The surface covered by the binder lay on a DUF1801 domain-containing protein from Nocardioides, and consisted of a short helix, the loops on either side of it and a further stretch of loop nearby. All structures and binding effects described here came from computation, not measurement.

Target sequence: MSPYTSVDEYVASFPTHVQIELQELRRAVRAAVPIAGERLRRGLPTFTTDGTDFLSVGVGEGHLRLEPLPRRADAELTDAMADFVEDDGLQLPLKKTPYALVGRVAARLATEAGAAPLH

Starting binder sequence: SEEDEEFLAEIEAMSREELIELERELEEKIRKTKRRLRKLRRKLANSLADPDADDEDIEHEIMLIDAQERRLARLRRRLRMVRRVLRERA

Modelled complex:
Amino acid sequence: MSPYTSVDEYVASFPTHVQIELQELRRAVRAAVPIAGERLRRGLPTFTTDGTDFLSVGVGEGHLRLEPLPRRADAELTDAMADFVEDDGLQLPLKKTPYALVGRVAARLATEAGAAPLH
Amino acid sequence: SEEDEEFLAEIEAMSREELIELERELEEKIRKTKRRLRKLRRKLANSLADPDADDEDIEHEIMLIDAQERRLARLRRRLRMVRRVLRERA
């Protein structure tokens, strides 16, 4: 069975404009972490590396929610995230989703989970 | 800094209406950043009072506060620059 049936079903449950943004987010993460897998964890799309969860995605009112924040981001990445930080996650506006930032955050989280991102 | 010099060049090319709009945007971002800082400082204070708090969690909370403080300082500098340009054109 394709591993995409449950994440794909999650995505399909939203209006078209949200589905587009979720697919763009998935693309940005996979570009930054090509070895990333996907699964549902606690009902949310969750990216994995070697079976270890490193990034979960949710949908909120007008935003996508990414958790957790990297614990060891350098000052540049931490400053880039600063506009979007809420508690222990990022809230990214749907209309202006910063996909380059998503890729950088995903790469850092994958590294913290024990995987090497591309140079 | 180089980023501040670039920002000054950008705002010197803006119309009065664009500058007023940017001033309001910067004021709103400052208010939001101050609210985030209050929440983060309260969370850190609670973590420091909790004997079970993990040192890595405390370090993480400090990192978030530092980033918001750097952002606040940058926003305040930019607001002063915008207000100066507006006064020079009045």

The starting design, a 90-residue helical minibinder, could not be placed on the target with confidence. Each variant was built from and compared with the parent, meaning the best design up to that point. All replacements were in the binder.

Variant 1 carried Gln68→Tyr/Arg74→Phe in helix 3, where neither old residue had a known partner. It was predicted to bind worse. The two aromatic rings brought no reliable pose, so contacts could not explain the decline.

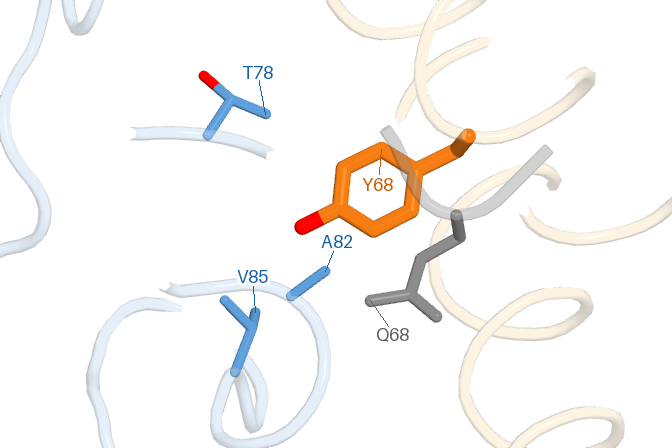
Gln68→Tyr near target Thr78, Ala82 and Val85, with the old side chain gray, the new one orange and target residues blue. The close-ups each come from a single predicted structure, whose polar contacts are dashed; only those that persist from model to model count as bonds in the text.

Variant 2, Glu59→Lys, reversed a charge in helix 3 at another position without defined contacts. The replacement was predicted to be harmless but no help. The binder remained unplaced, and the starting design stayed the parent.

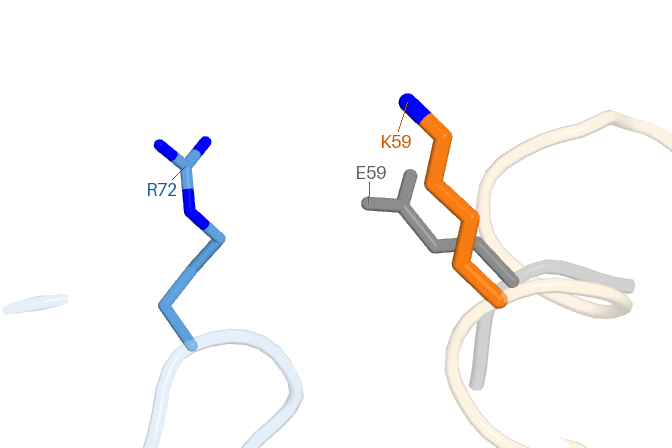
Glu59→Lys near target Arg72.

Met63→Ile/Ala67→Val, in variant 3, put β-branched side chains at two helix 3 positions whose partners were likewise unknown. By the model, it was less likely to bind. The pose was still uncertain, though the low helix propensity of β-branched residues may have contributed.

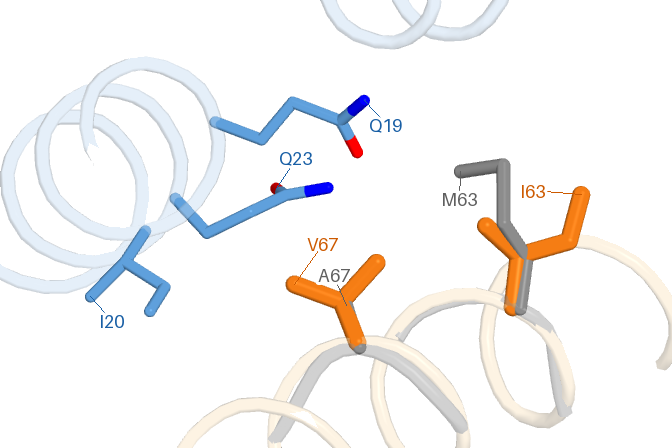
Met63→Ile/Ala67→Val with target Gln19, Ile20 and Gln23, the parent superposed on the variant's pose.

Variant 4 changed two adjacent helix 3 arginines, neither with assignable contacts, through Arg70→Lys/Arg71→Pro. The pair was predicted to be harmful. No dependable pose emerged. Proline lacks a backbone NH and may have disrupted the helix, but its effect was not separated from that of the lysine.

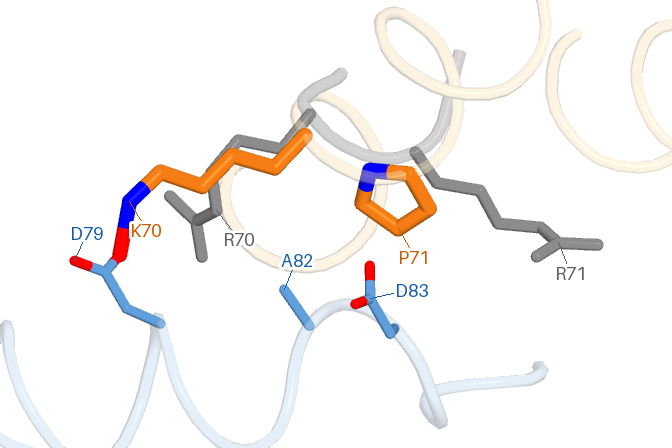
Arg70→Lys/Arg71→Pro with target Asp79, Ala82 and Asp83, the parent superposed on the variant's pose.

In variant 5, Glu56→His/Arg70→Trp exchanged two charged helix 3 residues, also without known partners, for rings. It was predicted to bind more weakly. With neither design reliably docked, the cause was unclear.

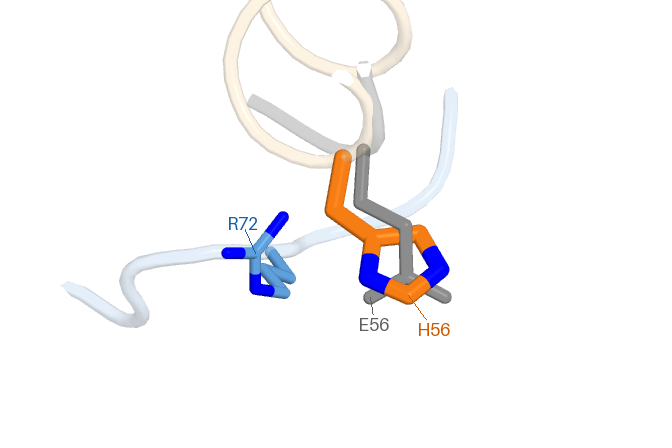
Glu56→His with target Arg72, the parent superposed on the variant's pose.

Variant 6 combined Glu59→Gln/Arg74→Val, removing one negative and one positive charge from helix 3 of the still unplaced binder. It was predicted to bind far better and became the parent. A confident pose appeared, with binder Arg70 and Arg71 forming salt bridges to target Asp79 and Asp83. Neither new residue touched the target consistently, so their own contacts did not explain the gain, and neither could be credited alone.

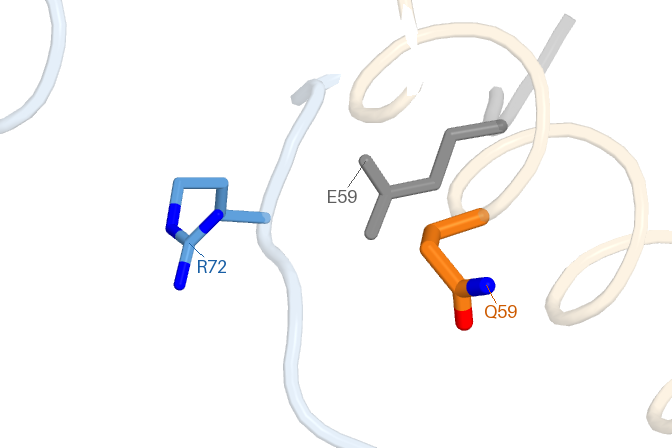
Glu59→Gln near target Arg72.

Variant 7 was Arg71→Asn, at the helix 3 residue that paired with target Asp83. This was predicted to be very harmful. The pose became uncertain again, probably because a short, neutral amide could supply neither the reach nor the charge of arginine.

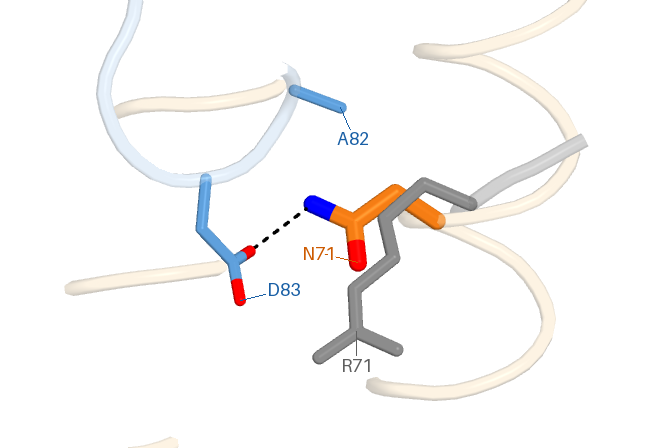
Arg71→Asn near target Ala82 and Asp83.

Gln68→Met/Arg70→Tyr made up variant 8. In the parent, Gln68 hydrogen-bonded to the backbone of target Ala82, and Arg70 paired with target Asp79. The variant was predicted to bind much more weakly. It had no reliable pose, and losing either polar interaction could have been responsible.

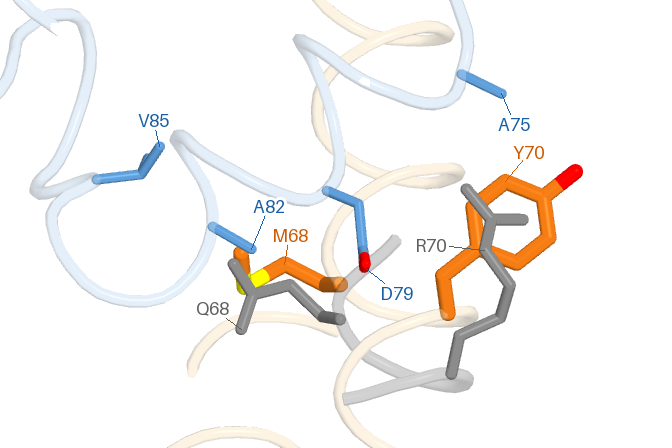
Gln68→Met/Arg70→Tyr among target Ala75, Asp79, Ala82 and Val85.

Variant 9, Arg70→His/Arg71→Ile, replaced both binder arginines that bridged to target Asp79 and Asp83. It was much less likely to bind, by the model. The binder could no longer be placed, plausibly because isoleucine and a mostly neutral histidine offered little to two carboxylates.

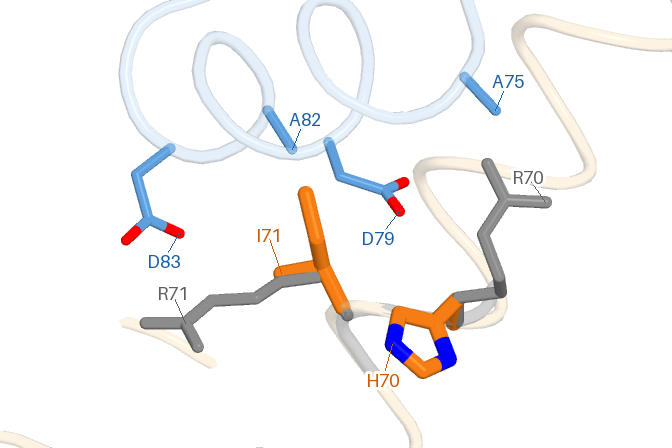
Arg70→His/Arg71→Ile with target Ala75, Asp79, Ala82 and Asp83, the variant superposed on the parent's pose.

In variant 10, Lys29→Met/Arg71→Asn joined a change in helix 2, where Lys29 had no lasting target contact, to removal of the partner of target Asp83. It was predicted to bind far worse. No confident pose remained. Since Asn71 had done the same by itself, the methionine was not needed to explain the result.

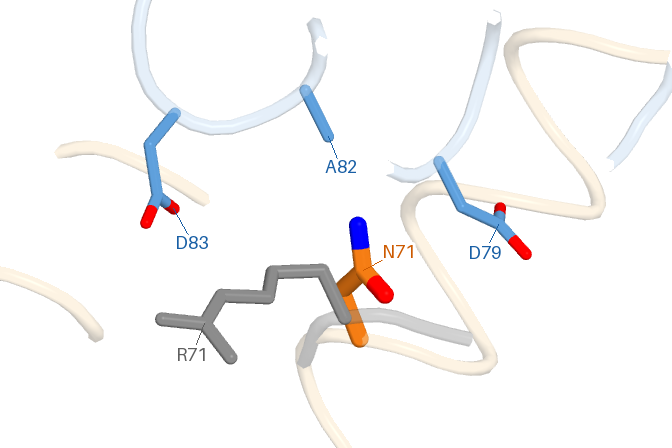
Arg71→Asn with target Asp79, Ala82 and Asp83, the variant superposed on the parent's pose.

Variant 11 carried Arg36→Lys/Met63→Phe. From helix 2, Arg36 hydrogen-bonded to the backbone of target Ala82, Asp83 and Val85, lay against the latter two and paired with Glu86. Met63, in helix 3, only grazed target Ala73 and Thr78. The combination was predicted to be strongly harmful. Lys36 kept the backbone bonds but lost the packing and the salt bridge, while Phe63 made the same faint contacts as methionine. This suggested that arginine's broad guanidinium group mattered beyond its charge, although the replacements were not tested apart.

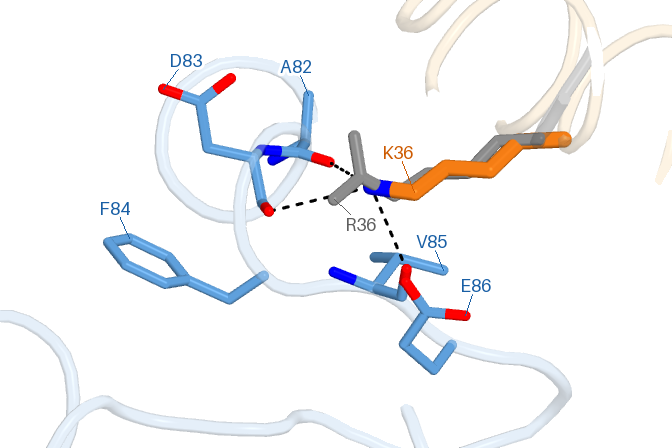
Arg36→Lys beside target Ala82, Asp83, Phe84, Val85 and Glu86.

Variant 12, Ala67→Leu, enlarged a helix 3 side chain that rested against target Thr78. It was predicted to bind much more tightly and became the parent. Leucine reached target Leu69, Thr78, Met81, Ala82 and Val85, probably burying a largely nonpolar patch that alanine was too small to cover. The pose also shifted. Binder Arg36 gave up its bonds to target Ala82 and Asp83, and helix 1 made contact, with Glu3 against target Asp83 and Glu6 against target Lys96. Binder Asp4 came close to the like charge of Asp83.

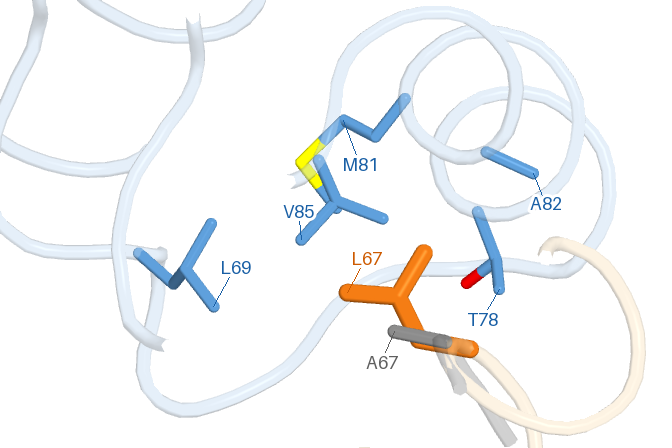
Ala67→Leu among target Leu69, Thr78, Met81, Ala82 and Val85, the parent superposed on the variant's pose.

Variant 13 repeated Arg71→Asn in the shifted pose. Binder Arg71 now occupied the site Arg36 had held, hydrogen-bonding to the backbone of target Ala82, Asp83 and Val85, touching Val85 and pairing with Glu86. The variant was predicted to bind far worse. Asparagine retained only the Ala82 bond and the Val85 contact, and binder Lys29 also lost its salt bridge to Glu86. Exposed carbonyls at the end of a helix suit a positive group with several hydrogen-bond donors, which likely explained the advantage of arginine.

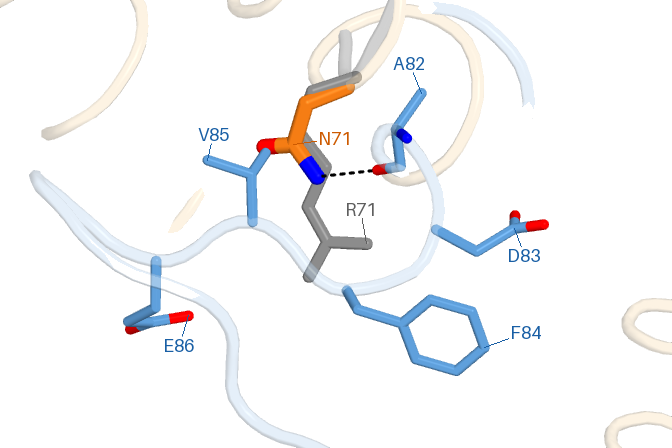
Arg71→Asn beside target Ala82, Asp83, Phe84, Val85 and Glu86.

His60→Asn/Arg70→Lys, both in helix 3, formed variant 14. His60 lay against the target's Arg71 and hydrogen-bonded to its backbone, while binder Arg70 lay across target Thr78 and Asp79 and paired with the latter. By the model, binding became far less likely. The pose was lost even though the positive charge was kept. Either the histidine ring or the shape of arginine may have been needed.

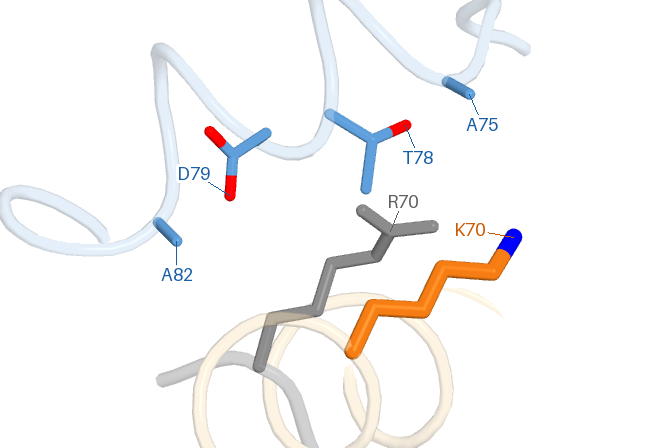
Arg70→Lys near target Ala75, Thr78, Asp79 and Ala82.

Variant 15 introduced Glu56→Ser/Gln68→Tyr in helix 3. Glu56 had a salt bridge to target Arg72, and Gln68 just brushed target Val85 and Asp87. The pair was predicted to be helpful, and this variant became the parent. Ser56 made hydrogen bonds, one involving backbone, to the target's Arg71. Tyr68 lay on Val85 and bonded to the Asp87 backbone, suiting a ring with a polar tip. Binder Met63 also gained contact with target Arg71, and binder Glu2 paired with target Lys96. Either replacement could have driven the gain. Tyr68 had accompanied a predicted decline in variant 1, but with a different partner replacement and no settled pose.

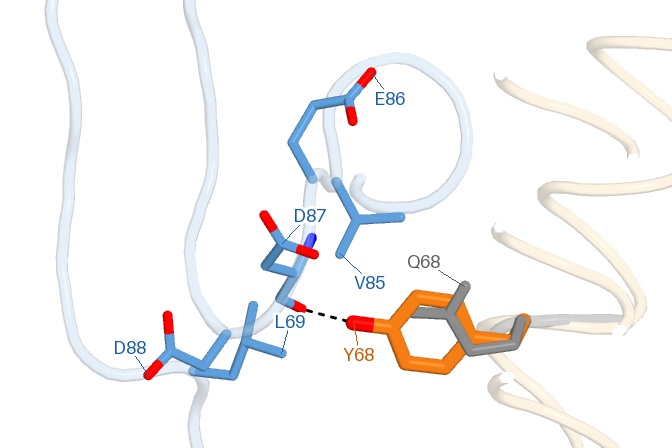
Gln68→Tyr near target Leu69, Val85, Glu86, Asp87 and Asp88.

Variant 16 was Arg36→Asn/Arg71→His. Binder Arg36 by then lay against and paired with target Asp87, and binder Arg71 still held its three backbone bonds and the Glu86 salt bridge. Much weaker binding was predicted. Asn36 scarcely reached Asp87, and His71, like asparagine before it, kept only the Ala82 bond and the Val85 contact. Binder Lys32 took over from Lys29 at target Glu86, and Tyr68 gained packing against Asp87, but these apparently could not offset losing two arginines along an acidic loop.

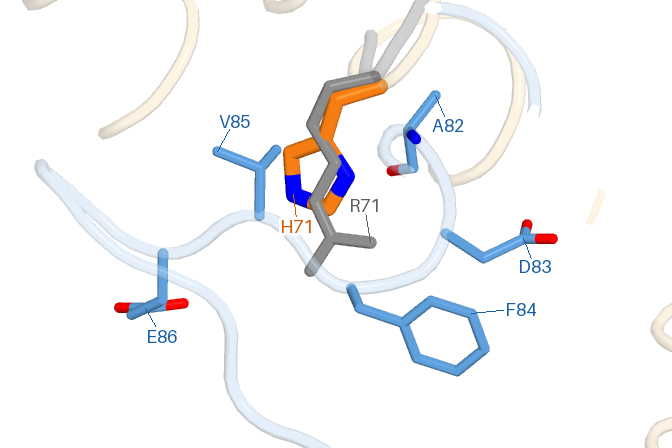
Arg71→His beside target Ala82, Asp83, Phe84, Val85 and Glu86.

Variant 17 carried Arg70→Tyr alone, at the residue that covered target Thr78 and paired with Asp79. It was predicted to be very harmful. The binder had no dependable pose, presumably because a rigid, neutral ring could not replace the salt bridge. This replacement alone could therefore have accounted for variant 8.

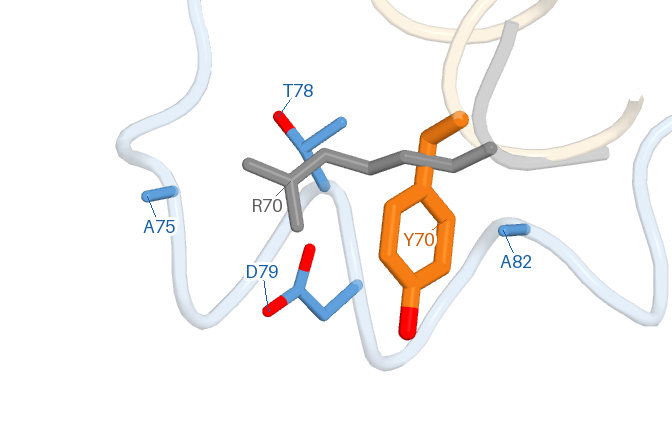
Arg70→Tyr near target Ala75, Thr78, Asp79 and Ala82.

In variant 18, Glu10→Ile/Leu67→Phe altered a helix 1 residue that lightly touched target Lys95 and the leucine seated on target Thr78, Met81, Ala82 and Val85. It was predicted to bind much worse. No reliable pose survived. Phenylalanine may have been too bulky for the patch, though a contribution from Ile10 could not be excluded.

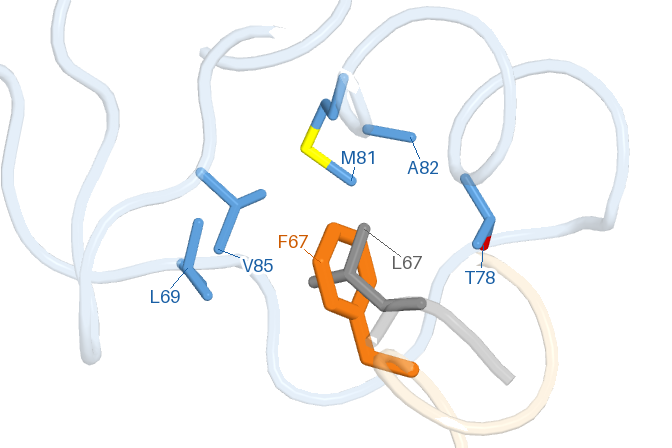
Leu67→Phe among target Leu69, Thr78, Met81, Ala82 and Val85.

Variant 19, Glu3→Gln, neutralized a helix 1 residue lying against target Asp83 and Phe84. It was predicted to bind about as well as the parent, which was retained. Glutamine made the same contacts, suggesting that charge mattered little there.

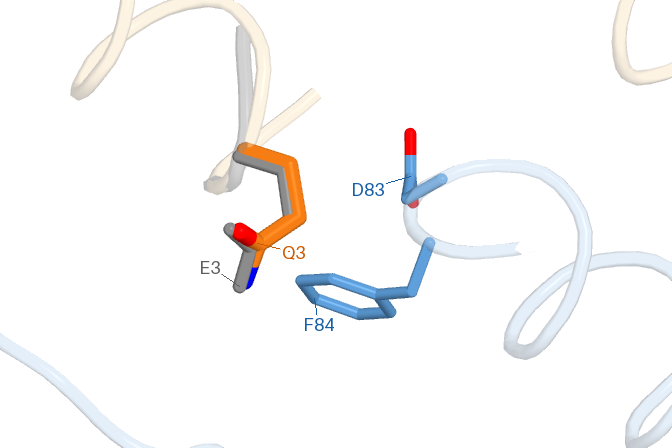
Glu3→Gln beside target Asp83 and Phe84.

The best design overall was variant 15, carrying Glu56→Ser/Glu59→Gln/Ala67→Leu/Gln68→Tyr/Arg74→Val. It had a confidently modelled interface and was predicted to bind far better than the start.

Final binder sequence: SEEDEEFLAEIEAMSREELIELERELEEKIRKTKRRLRKLRRKLANSLADPDADDSDIQHEIMLIDLYERRLAVLRRRLRMVRRVLRERA

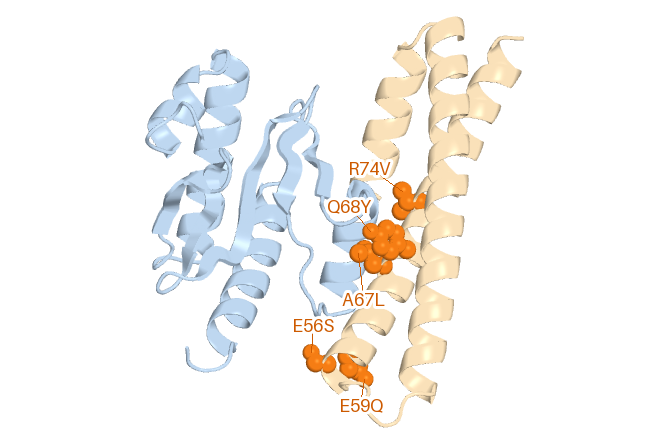
The final complex, with the target pale blue, the binder pale orange and side chains that differ from the start as orange spheres.

For this target, the predictions favored a helix presenting a nonpolar center flanked by arginines. Binder position 67 did best with leucine, covering target Thr78, Met81, Ala82 and Val85. Position 70 called for arginine against target Asp79, and position 71 for arginine reaching the backbone of target Ala82, Asp83 and Val85 and the charge of Glu86. These three positions had the clearest support, each from single replacements.

Around them, with less direct evidence, binder Tyr68 and Val74 extended the packing onto target Val85 and Ala82, while Ser56, Asp57, Gln59, His60 and Met63 met the target loop from Arg71 to Ala73. Binder Lys29, Lys32, Arg36 and Arg78 supplied positive charge to target Glu86, Asp87 and Asp83, and binder Glu2 and Glu6 paired with target Lys96. Position 3 accepted glutamate or glutamine.

The predictions argued against short or neutral side chains at positions 70 and 71, and against shrinking position 67 to alanine. From paired replacements only, they also cautioned against valine or phenylalanine at 67, proline within helix 3, and treating lysine as equivalent to arginine at 36 or 70.